The target was a YheC/YheD family protein from Paenibacillaceae.

Target sequence: MNQPRVSISARRRQRRSNKMLKTSILTGNSFIRAHIPTTRLMTQASLLRMLNLYGMVYIKPKHGSLGRGVIRISKQGTHYTSHAGFRKTTYTSFRALYAAILRRTKRESYIVQRGIRSLRYEGNVYDFRVVVQRSPRGNFEVTGIAARISQDGRVVSNGGGGGAVGGVSDLLTPHQRRIAIPRITKLSLAVMRQVRKYWPSLNEIGLDIALDYDLKPWILEYNTRPDHRMFVLLDERQILARIVHYGARYGRRYRLSLHRR

Starting nanobody binder, numbered sequentially along its chain: EVQLVESGGGVVQPGGSLRLSCAASGFSISLWTLYWYRQAAGIERELIASIRPRGRTKYADSVKGRFTISRDNSENTMYLQMNSLRAEDTGLYYCVKQTPYNSATLEDNLVWGQGTLVTVSS

The predicted pose of the binder on its target:
Amino acid sequence: MNQPRVSISARRRQRRSNKMLKTSILTGNSFIRAHIPTTRLMTQASLLRMLNLYGMVYIKPKHGSLGRGVIRISKQGTHYTSHAGFRKTTYTSFRALYAAILRRTKRESYIVQRGIRSLRYEGNVYDFRVVVQRSPRGNFEVTGIAARISQDGRVVSNGGGGGAVGGVSDLLTPHQRRIAIPRITKLSLAVMRQVRKYWPSLNEIGLDIALDYDLKPWILEYNTRPDHRMFVLLDERQILARIVHYGARYGRRYRLSLHRR
Amino acid sequence: EVQLVESGGGVVQPGGSLRLSCAASGFSISLWTLYWYRQAAGIERELIASIRPRGRTKYADSVKGRFTISRDNSENTMYLQMNSLRAEDTGLYYCVKQTPYNSATLEDNLVWGQGTLVTVSS
């Protein structure tokens, strides 16, 4: 299925923050589609249906970035729990939950996304930022992978979100890496090819990828203007140097300062 | 509130040893990369050691082989064992926590302790 014909997102790059449009671009490829958590425009009906189907979901502003406004919602029998920031609230009915969501979201459009049972480090979910760039030879390569680990007690998305930064080898065993890294790489390169059908001049993306307990990668989000400063925090100089070198070949200069006093 | 409190600094002769401690509160040290920085008078701060989740460590060449960073997650405390101390190791030693990944505020969010003074003199 093609994108809606009246969409102006391909011509207006500011619209690339629209989570529903970004997801629909990817679902045109059947391999990629199998790695996308089900995502729908949030309504009372869609939230209830997805909670019944999956048991845990995330709701997010339809337009936005940086993890703003993310709420995790889970169902236990007839009870519902919402987690926003460090606040956990339990409701004895869906109606009570949804009324509270309406007050909190203030009529802003939200999406609801299937919750993935992501890998955890000491009880905290983590995900991966994966960088895909055009190489000096013109092909696309994965140039960096870093983990994002949630903070204790803080509400997170399907993955680590805005949290601690670690290396892949910090979080995955050698066995897990032998399985997961090829899967992440294949998926990430497929995503780049698919996105470039709609934005042919694109030279880089950043993907946020969760791994489940079977080491299946799930695409949580992608960004066409990724911030690479987490690779300075990672402090693996060859990774950052490669990212910067590739970016320079297509005219990107990155703001990478970390220090201040 | 996130706090980092260094201790264990003091005066020591060249060739001596000191062990610095950094007691952390308000967060779990096991999740974060932690750092030791030092600053000699009139000089820019130097990153000398780091420890990542699951304990992978890195060292500046100036201290490699002499200093060991470690942590005790159950006590929420990081350490720097400093052996074979030299006069040029003199300075303020800071415990530093990695900033949360948040691209809007990344360079402003390093959390620094107050420092503990190490003086290596004969």
């Amino acid at each position: 299925m093609n994108q809606p014909r009246v969409s102006i997102s391909a011509r207006r790059r500011q619209r690339r923050s629209n989570k529903m449009l970004k997801t629909s671009i990817l679902t045109g490829n059947s391999f990629i589609r199998a790695h996308i958590p089900t995502t729908r425009l949030m309504t009372q009906a869609s939230l209830l249906r997805m909670l019944n189907l999956y048991g845990m979901v995330y709701i997010k502003p339809k337009h936005g970035s940086l993890g703003r406004g993310v709420i995790r919602i889970s169902k236990q029998g007839t009870h519902y729990t919402s987690h926003a920031g460090f606040r956990k609230t339990t409701y004895t009915s869906f109606r009570a939950l949804y009324a509270a969501i309406l007050r909190r979201t203030k009529r802003e459009s939200y999406i609801v996304q299937r919750g993935i049972r992501s890998l955890r480090y000491e009880g905290n979910v983590y995900d991966f930022r994966v960088v895909v760039q055009r190489s000096p030879r013109g092909n696309f390569e994965v140039t960096g992978i870093a983990a994002r680990i949630s903070q204790d007690g803080r509400v997170v998305s399907n993955g680590g979100g805005g949290g601690a930064v670690g290396g892949v080898s910090d979080l995955l065993t050698p066995h897990q890496r032998r399985i997961a890294i090829p899967r992440i790489t294949k998926l990430s390169l497929a995503v780049m090819r698919q996105v470039r059908k709609y934005w042919p001049s694109l030279n880089e993306i950043g993907l946020d990828i969760a791994l489940d307990y079977d080491l299946k990668p799930w695409i949580l989000e992608y960004n066409t203007r990724p911030d690479h400063r987490m690779f300075v925090l990672l402090d693996e100089r060859q990774i950052l140097a490669r990212i910067v070198h590739y970016g320079a070949r297509y005219g990107r200069r990155y703001r990478l300062s970390l220090h201040r006093r | 509130e996130v706090q980092l409190v260094e201790s264990g600094g003091g005066v020591v002769q060249p060739g001596g040893s000191l062990r610095l401690s950094c007691a952390a509160s308000g967060f779990s040290i096991s999740l974060w990369t932690l750092y030791w920085y030092r600053q000699a008078a009139g000089i820019e701060r130097e990153l000398i050691a780091s420890i990542r989740p699951r304990g992978r460590t890195k060292y500046a060449d100036s201290v490699k082989g002499r200093f060991t960073i470690s942590r005790d997650n159950s006590e929420n405390t990081m350490y720097l064992q400093m052996n074979s101390l030299r006069a040029e190791d003199t300075g303020l030693y800071y415990c530093v926590k990695q900033t949360p990944y948040n691209s809007a505020t990344l360079e402003d969010n390093l959390v620094w302790g107050q420092g503990t003074l190490v003086t290596v003199s004969s």

All structures and binding outcomes here were computed predictions, and none was measured in an experiment.

## Trial 1: R52N

The binder's R52, in CDR2, formed salt bridges with target D170 and E236 and a hydrogen bond to the backbone of target L234. The R52N variant was predicted to lose affinity and was set aside. It had no reliable modelled pose, but a short, neutral asparagine probably could not replace a long cation between two acidic side chains.

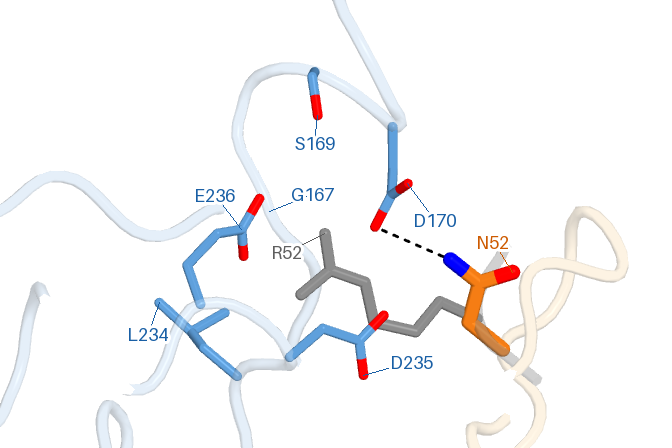
R52N near target D170, L234 and E236, with the old side chain in gray, the new one in orange and target residues in blue. Each close-up shows one of several predicted models, with close polar atoms joined by dashes; the text goes by what most predictions agree on, which may be fewer bonds.

## Trial 2: R54N/D108Q

Binder R54, in CDR2, lay against target Y121 and D170 and hydrogen-bonded with both, while D108, in CDR3, formed a salt bridge with target R260. The R54N/D108Q mutant looked like a step backward in the prediction and was dropped. Its contacts were uncertain. Losing the salt bridge may have mattered, but neither edit was tested alone.

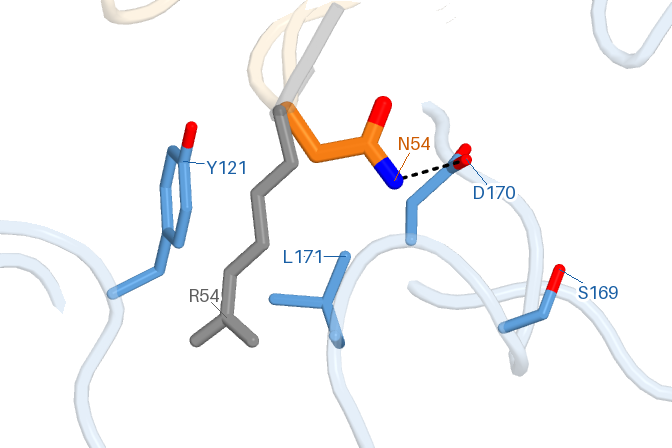
R54N with target Y121, S169, D170 and L171.

## Trial 3: S28D/Y101F

Binder S28, in CDR1, only grazed target D152. In CDR3, Y101 rested on target V165 and M230 and shared a backbone hydrogen bond with target G163. Edited by S28D/Y101F, the binder was expected to bind less strongly, so neither edit was kept. No dependable pose emerged. The aspartate might have been repelled by target D152, or the tyrosine hydroxyl might have been missed.

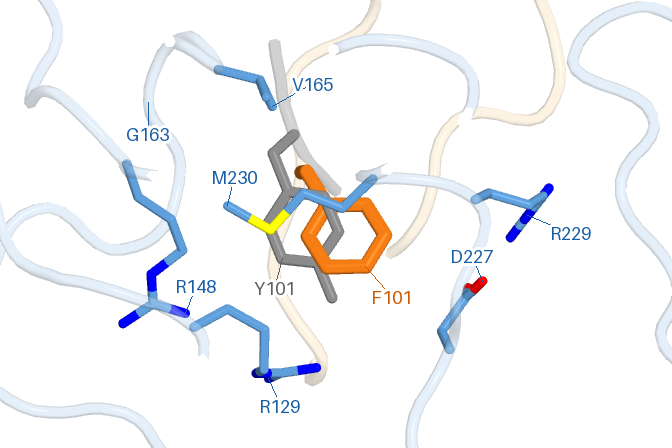
Y101F among target residues including G163, V165, D227 and M230.

## Trial 4: L31N

L31N put a polar amide in place of a CDR1 leucine that leaned on target Y121 and N124. The sequence containing it was predicted to bind far more loosely and was discarded. Although its placement was unclear, the similar size of the two side chains suggested that this site needed nonpolar character.

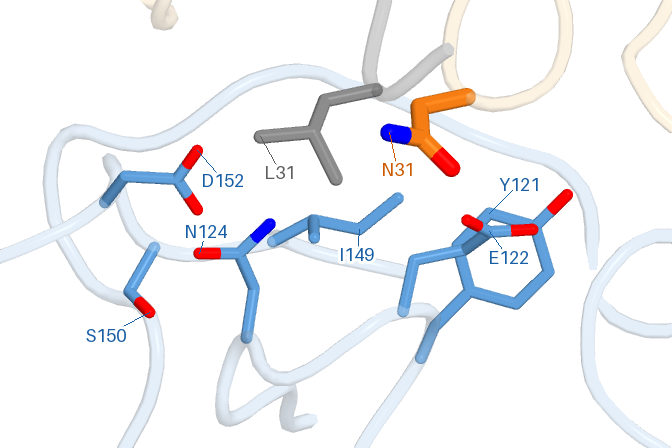
L31N beside target Y121, N124 and I149.

## Trial 5: R52S/Q98W

Binder R52 paired with target D170 and E236. Q98, in CDR3, touched target V165 and L233 and hydrogen-bonded to the V165 backbone. The R52S/Q98W variant lost a great deal of predicted affinity and was not retained. It could not be placed with confidence. Serine presumably gave up the salt bridges, and tryptophan may have added crowding, though their shares could not be separated.

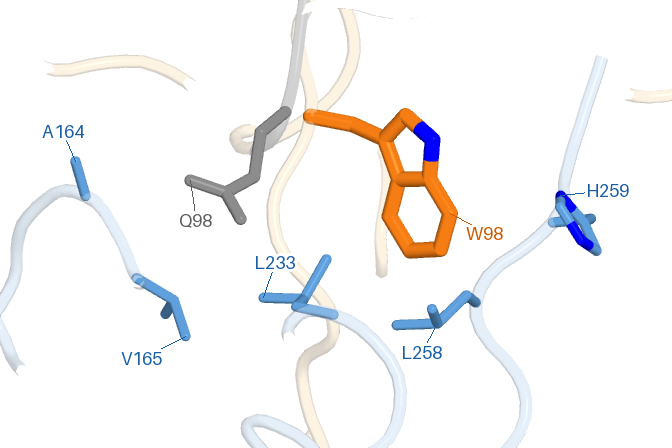
Q98W, with the variant laid onto the earlier design's pose, near target V165, L233 and L258.

## Trial 6: S28P

S28P replaced the binder serine that brushed target D152. Honestly, the mutant looked like a wash in the prediction, and the starting sequence remained the best design so far. Proline made no lasting target contact, which suggested a peripheral position. In CDR3, L106 lost contact with target L233 and L258, while binder N109 picked up L258.

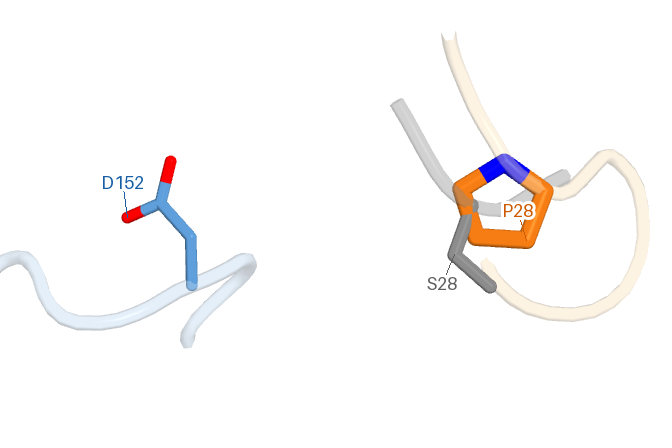
S28P and target D152.

## Trial 7: R54Y/D108R

R54Y put an aromatic ring at the binder position touching target Y121 and D170, and D108R reversed the charge that paired with target R260. With these edits, the binder was expected to bind less strongly, and both were dropped. The pose was unresolved. Repulsion between binder R108 and target R260 was a plausible cause, but the tyrosine could also have contributed.

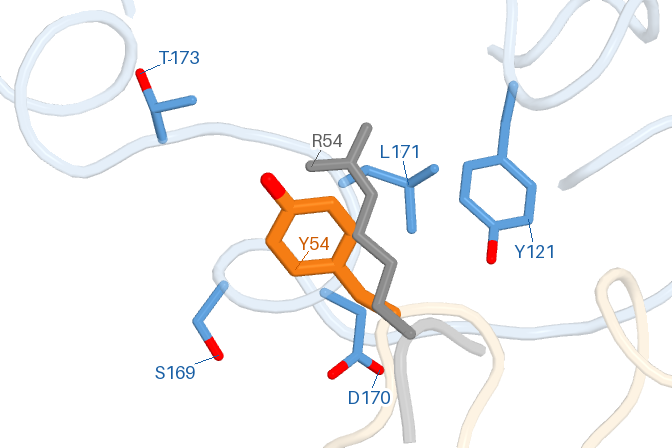
R54Y near target Y121, D170 and T173.

## Trial 8: W32F/T99Q

Binder W32, in CDR1, covered target Q151, G163 and A164, while T99, in CDR3, scarcely reached target L233. The sequence containing W32F/T99Q bound about as tightly in the prediction and was not adopted.

The smaller F32 kept only target A164, and Q99 found no steady partner. Binder L106 lost target L233, but binder P100 and Y101 gained target G163 and D227, respectively. These gains may have offset the losses.

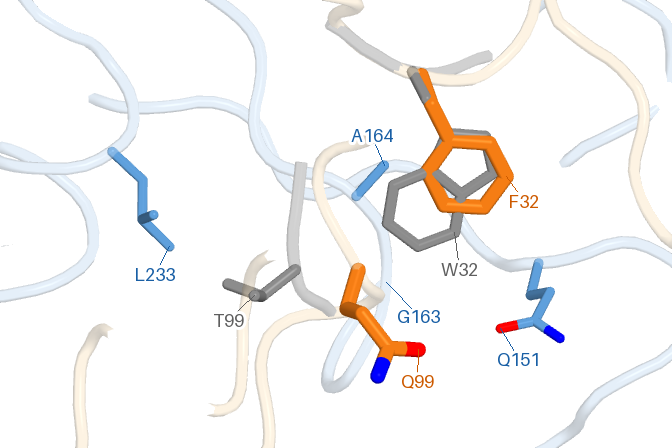
W32F/T99Q with target Q151, G163, A164 and L233.

## Trial 9: L31T/W32Y

This trial edited neighbours in CDR1: L31, which touched target Y121 and N124, and W32, which touched target Q151, G163 and A164. The L31T/W32Y variant was computed to lose affinity and was left behind. No trustworthy contacts could be read. A smaller, more polar residue at position 31 may have hurt, in line with L31N, although the tyrosine's effect was unknown.

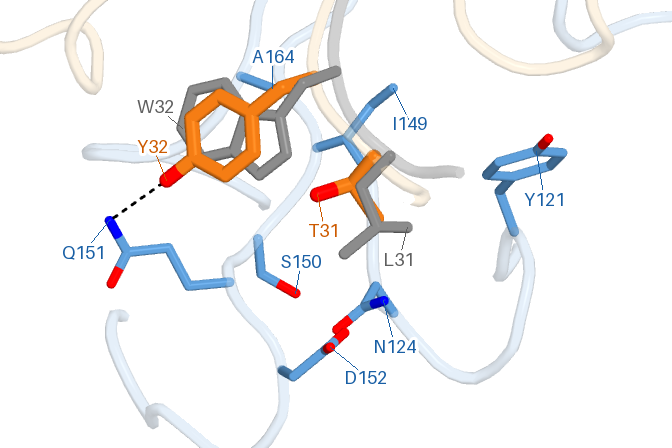
L31T/W32Y near target Y121, N124, I149, Q151 and A164.

## Trial 10: R54I/Y101S

Binder R54 sat against target Y121 and D170, and binder Y101 against target V165 and M230. The R54I/Y101S mutant looked like a step backward in predicted binding, so the best design so far was unchanged. Its binding geometry was uncertain. Serine probably could not cover the nonpolar surface that the ring had, but the isoleucine might have shared responsibility.

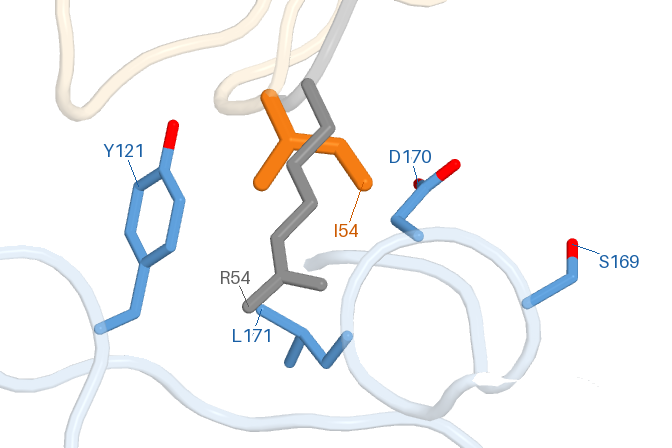
R54I with target Y121, S169, D170 and L171.

## Trial 11: L31I

L31I exchanged the binder leucine on target Y121 and N124 for its isomer. With this edit, the binder was predicted to bind far more strongly, and it became the best design so far.

I31 kept both contacts and added target I149, Q151 and A164. Isoleucine branches closer to the backbone, and that shape apparently fitted this patch better while staying nonpolar, unlike asparagine or threonine. Elsewhere, binder K58 gained a salt bridge with target D235, and the backbone hydrogen bond to target Y121 passed from binder R54 to P53. Binder S30 traded its hydrogen bond to target E122 for packing, and binder R52 lost its bond to target L234.

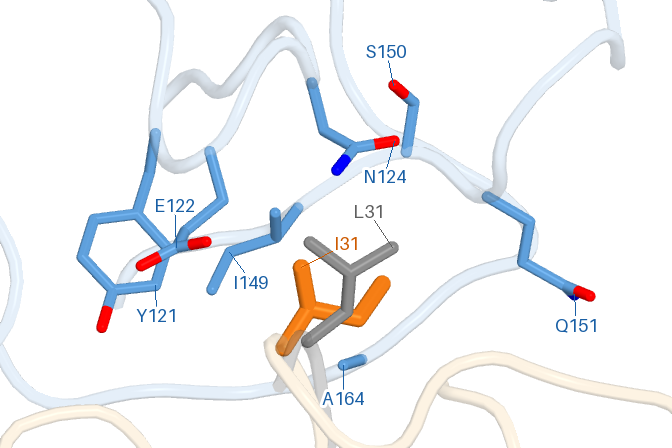
L31I among target Y121, N124, I149, Q151 and A164.

## Trial 12: Q98L/E107V

In the best design so far, binder Q98 touched target V165 and hydrogen-bonded to its backbone, and E107, also in CDR3, lay against target H259. The sequence containing Q98L/E107V was predicted to bind much more loosely and was rejected.

L98 touched target L233 instead, and V107 had no stable contact. Binder R52 gained a hydrogen bond to the backbone of target D235. Losing the polar groups in CDR3 probably outweighed that gain, though either edit could have dominated.

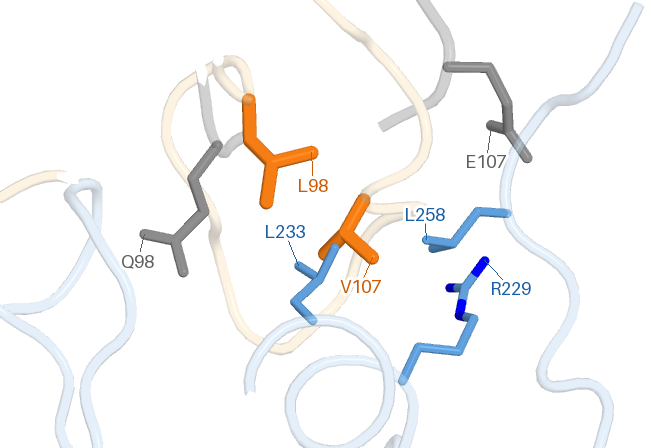
Q98L/E107V, with the old binder laid onto the new pose, near target R229, L233 and L258.

## Trial 13: W32Q/R54L

Binder W32 spanned target Q151, G163 and A164, while binder R54 touched target D170 and hydrogen-bonded to its backbone. The W32Q/R54L variant suffered a large loss of predicted affinity and was not carried forward.

Q32 made only a hydrogen bond to target Q151, and L54 rested on target Y121 and D170. Despite gains around target L233 and L234, binder I31 lost target I149 and A164, and binder S30 lost target E122. Since phenylalanine had been tolerated in trial 8, an aromatic residue at position 32 may have helped seat CDR1, although a cost from R54L could not be excluded.

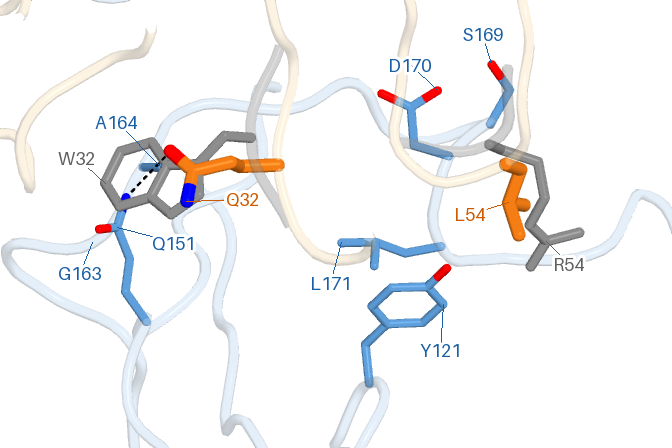
W32Q/R54L with target Y121, Q151, G163, A164 and D170.

## Trial 14: N102D/L106V

In CDR3, N102 touched target G162, and L106 touched target R229 and L258. The N102D/L106V mutant looked like a wash in predicted binding, and the best design so far stood. D102 kept its contact and added a hydrogen bond to the backbone of target G162, while the shorter V106 made no consistent contact. The effects may have cancelled, or both may have been small.

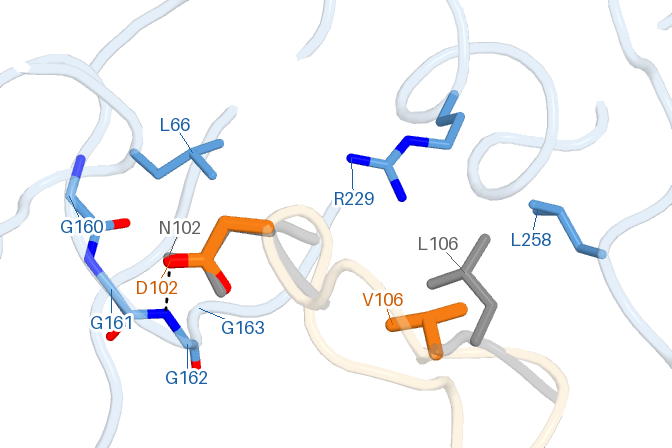
N102D/L106V near target G160, G162, R229 and L258.

## Trial 15: R54A/G55D

Binder R54 contacted target D170 and its backbone, while the adjacent G55 in CDR2 had no regular target partner. Edited by R54A/G55D, the binder was expected to bind more strongly, and both edits joined L31I in the best design so far.

A54 still touched target D170 and took over the backbone hydrogen bond to target Y121 from binder P53. D55 made no steady contact. Binder R52 regained its bond to target L234, and binder Q98 moved its hydrogen bond from target V165 to L233. The loop may have settled more favorably, but the contacts did not clearly explain the gain or assign it to either edit.

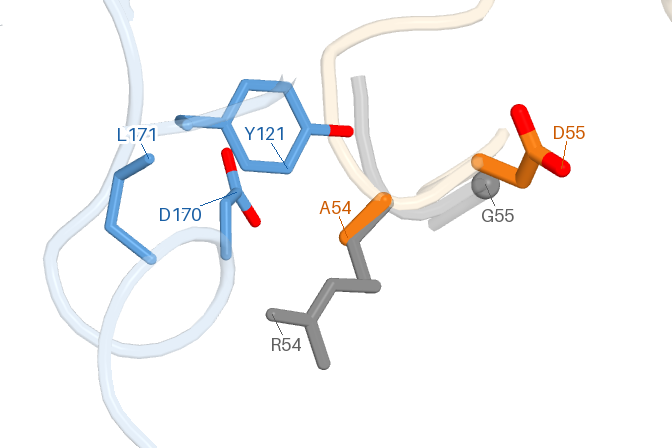
R54A/G55D with target Y121, D170 and L171.

## Trial 16: S30R/T99P

Binder S30, in CDR1, lay against target E122, and binder T99 only skimmed target L233. The sequence containing S30R/T99P was predicted to bind more tightly, and both edits were kept.

R30 still touched target E122 and added hydrogen bonds to its backbone and to target N124, plus a salt bridge with target D152. P99 settled against target L233, and binder P53 gained target I149. The long cation likely suited this acidic patch, and proline may have stiffened CDR3, but neither effect was isolated.

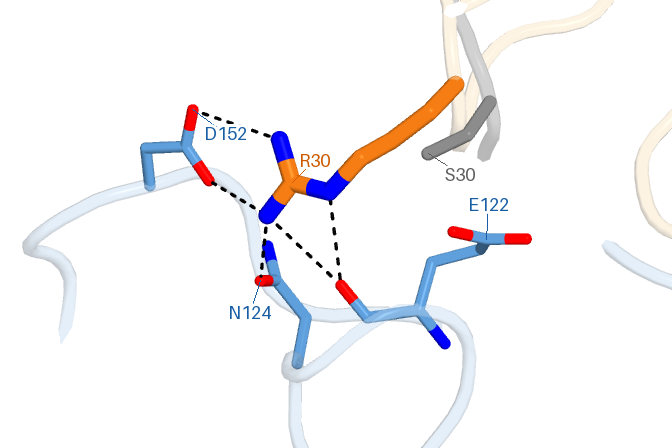
S30R with target E122, N124 and D152.

## The final design and what the target favored

The best design overall carried S30R/L31I/R54A/G55D/T99P. It was predicted to bind far better than the start, with a confidently modelled interface.

Final sequence: EVQLVESGGGVVQPGGSLRLSCAASGFSIRIWTLYWYRQAAGIERELIASIRPADRTKYADSVKGRFTISRDNSENTMYLQMNSLRAEDTGLYYCVKQPPYNSATLEDNLVWGQGTLVTVSS

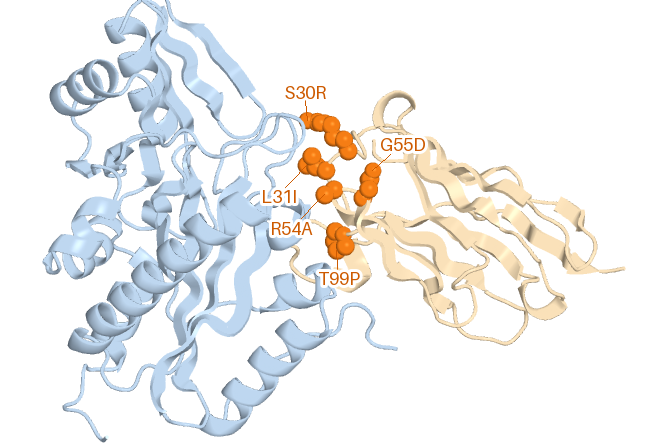
The whole final complex, with the target in pale blue, the binder in pale orange and side chains that differ from the start as orange spheres.

In CDR1, the predictions most clearly favored isoleucine at position 31, fitted against target Y121, I149 and A164. Paired edits also pointed to arginine at 30, facing target E122 and D152, and an aromatic residue at 32.

In CDR2, they favored arginine at 52, between target D170 and E236. Binder R56 and K58 paired with the same acidic region but were never edited. Position 54 did not need a long side chain, since alanine served well alongside aspartate at 55.

In CDR3, where all edits came in pairs, the predictions leaned toward a hydrogen-bonding glutamine at 98, proline at 99 against target L233, and tyrosine at 101 over target V165 and M230. They also leaned toward keeping the acidic residues at 107 and 108, near target H259 and R260.

The clearest things to avoid were a polar residue at binder position 31 and the loss of R52. More tentatively, the predictions disfavored removing the ring at 32, replacing Y101, or putting a hydrophobic side chain at 98.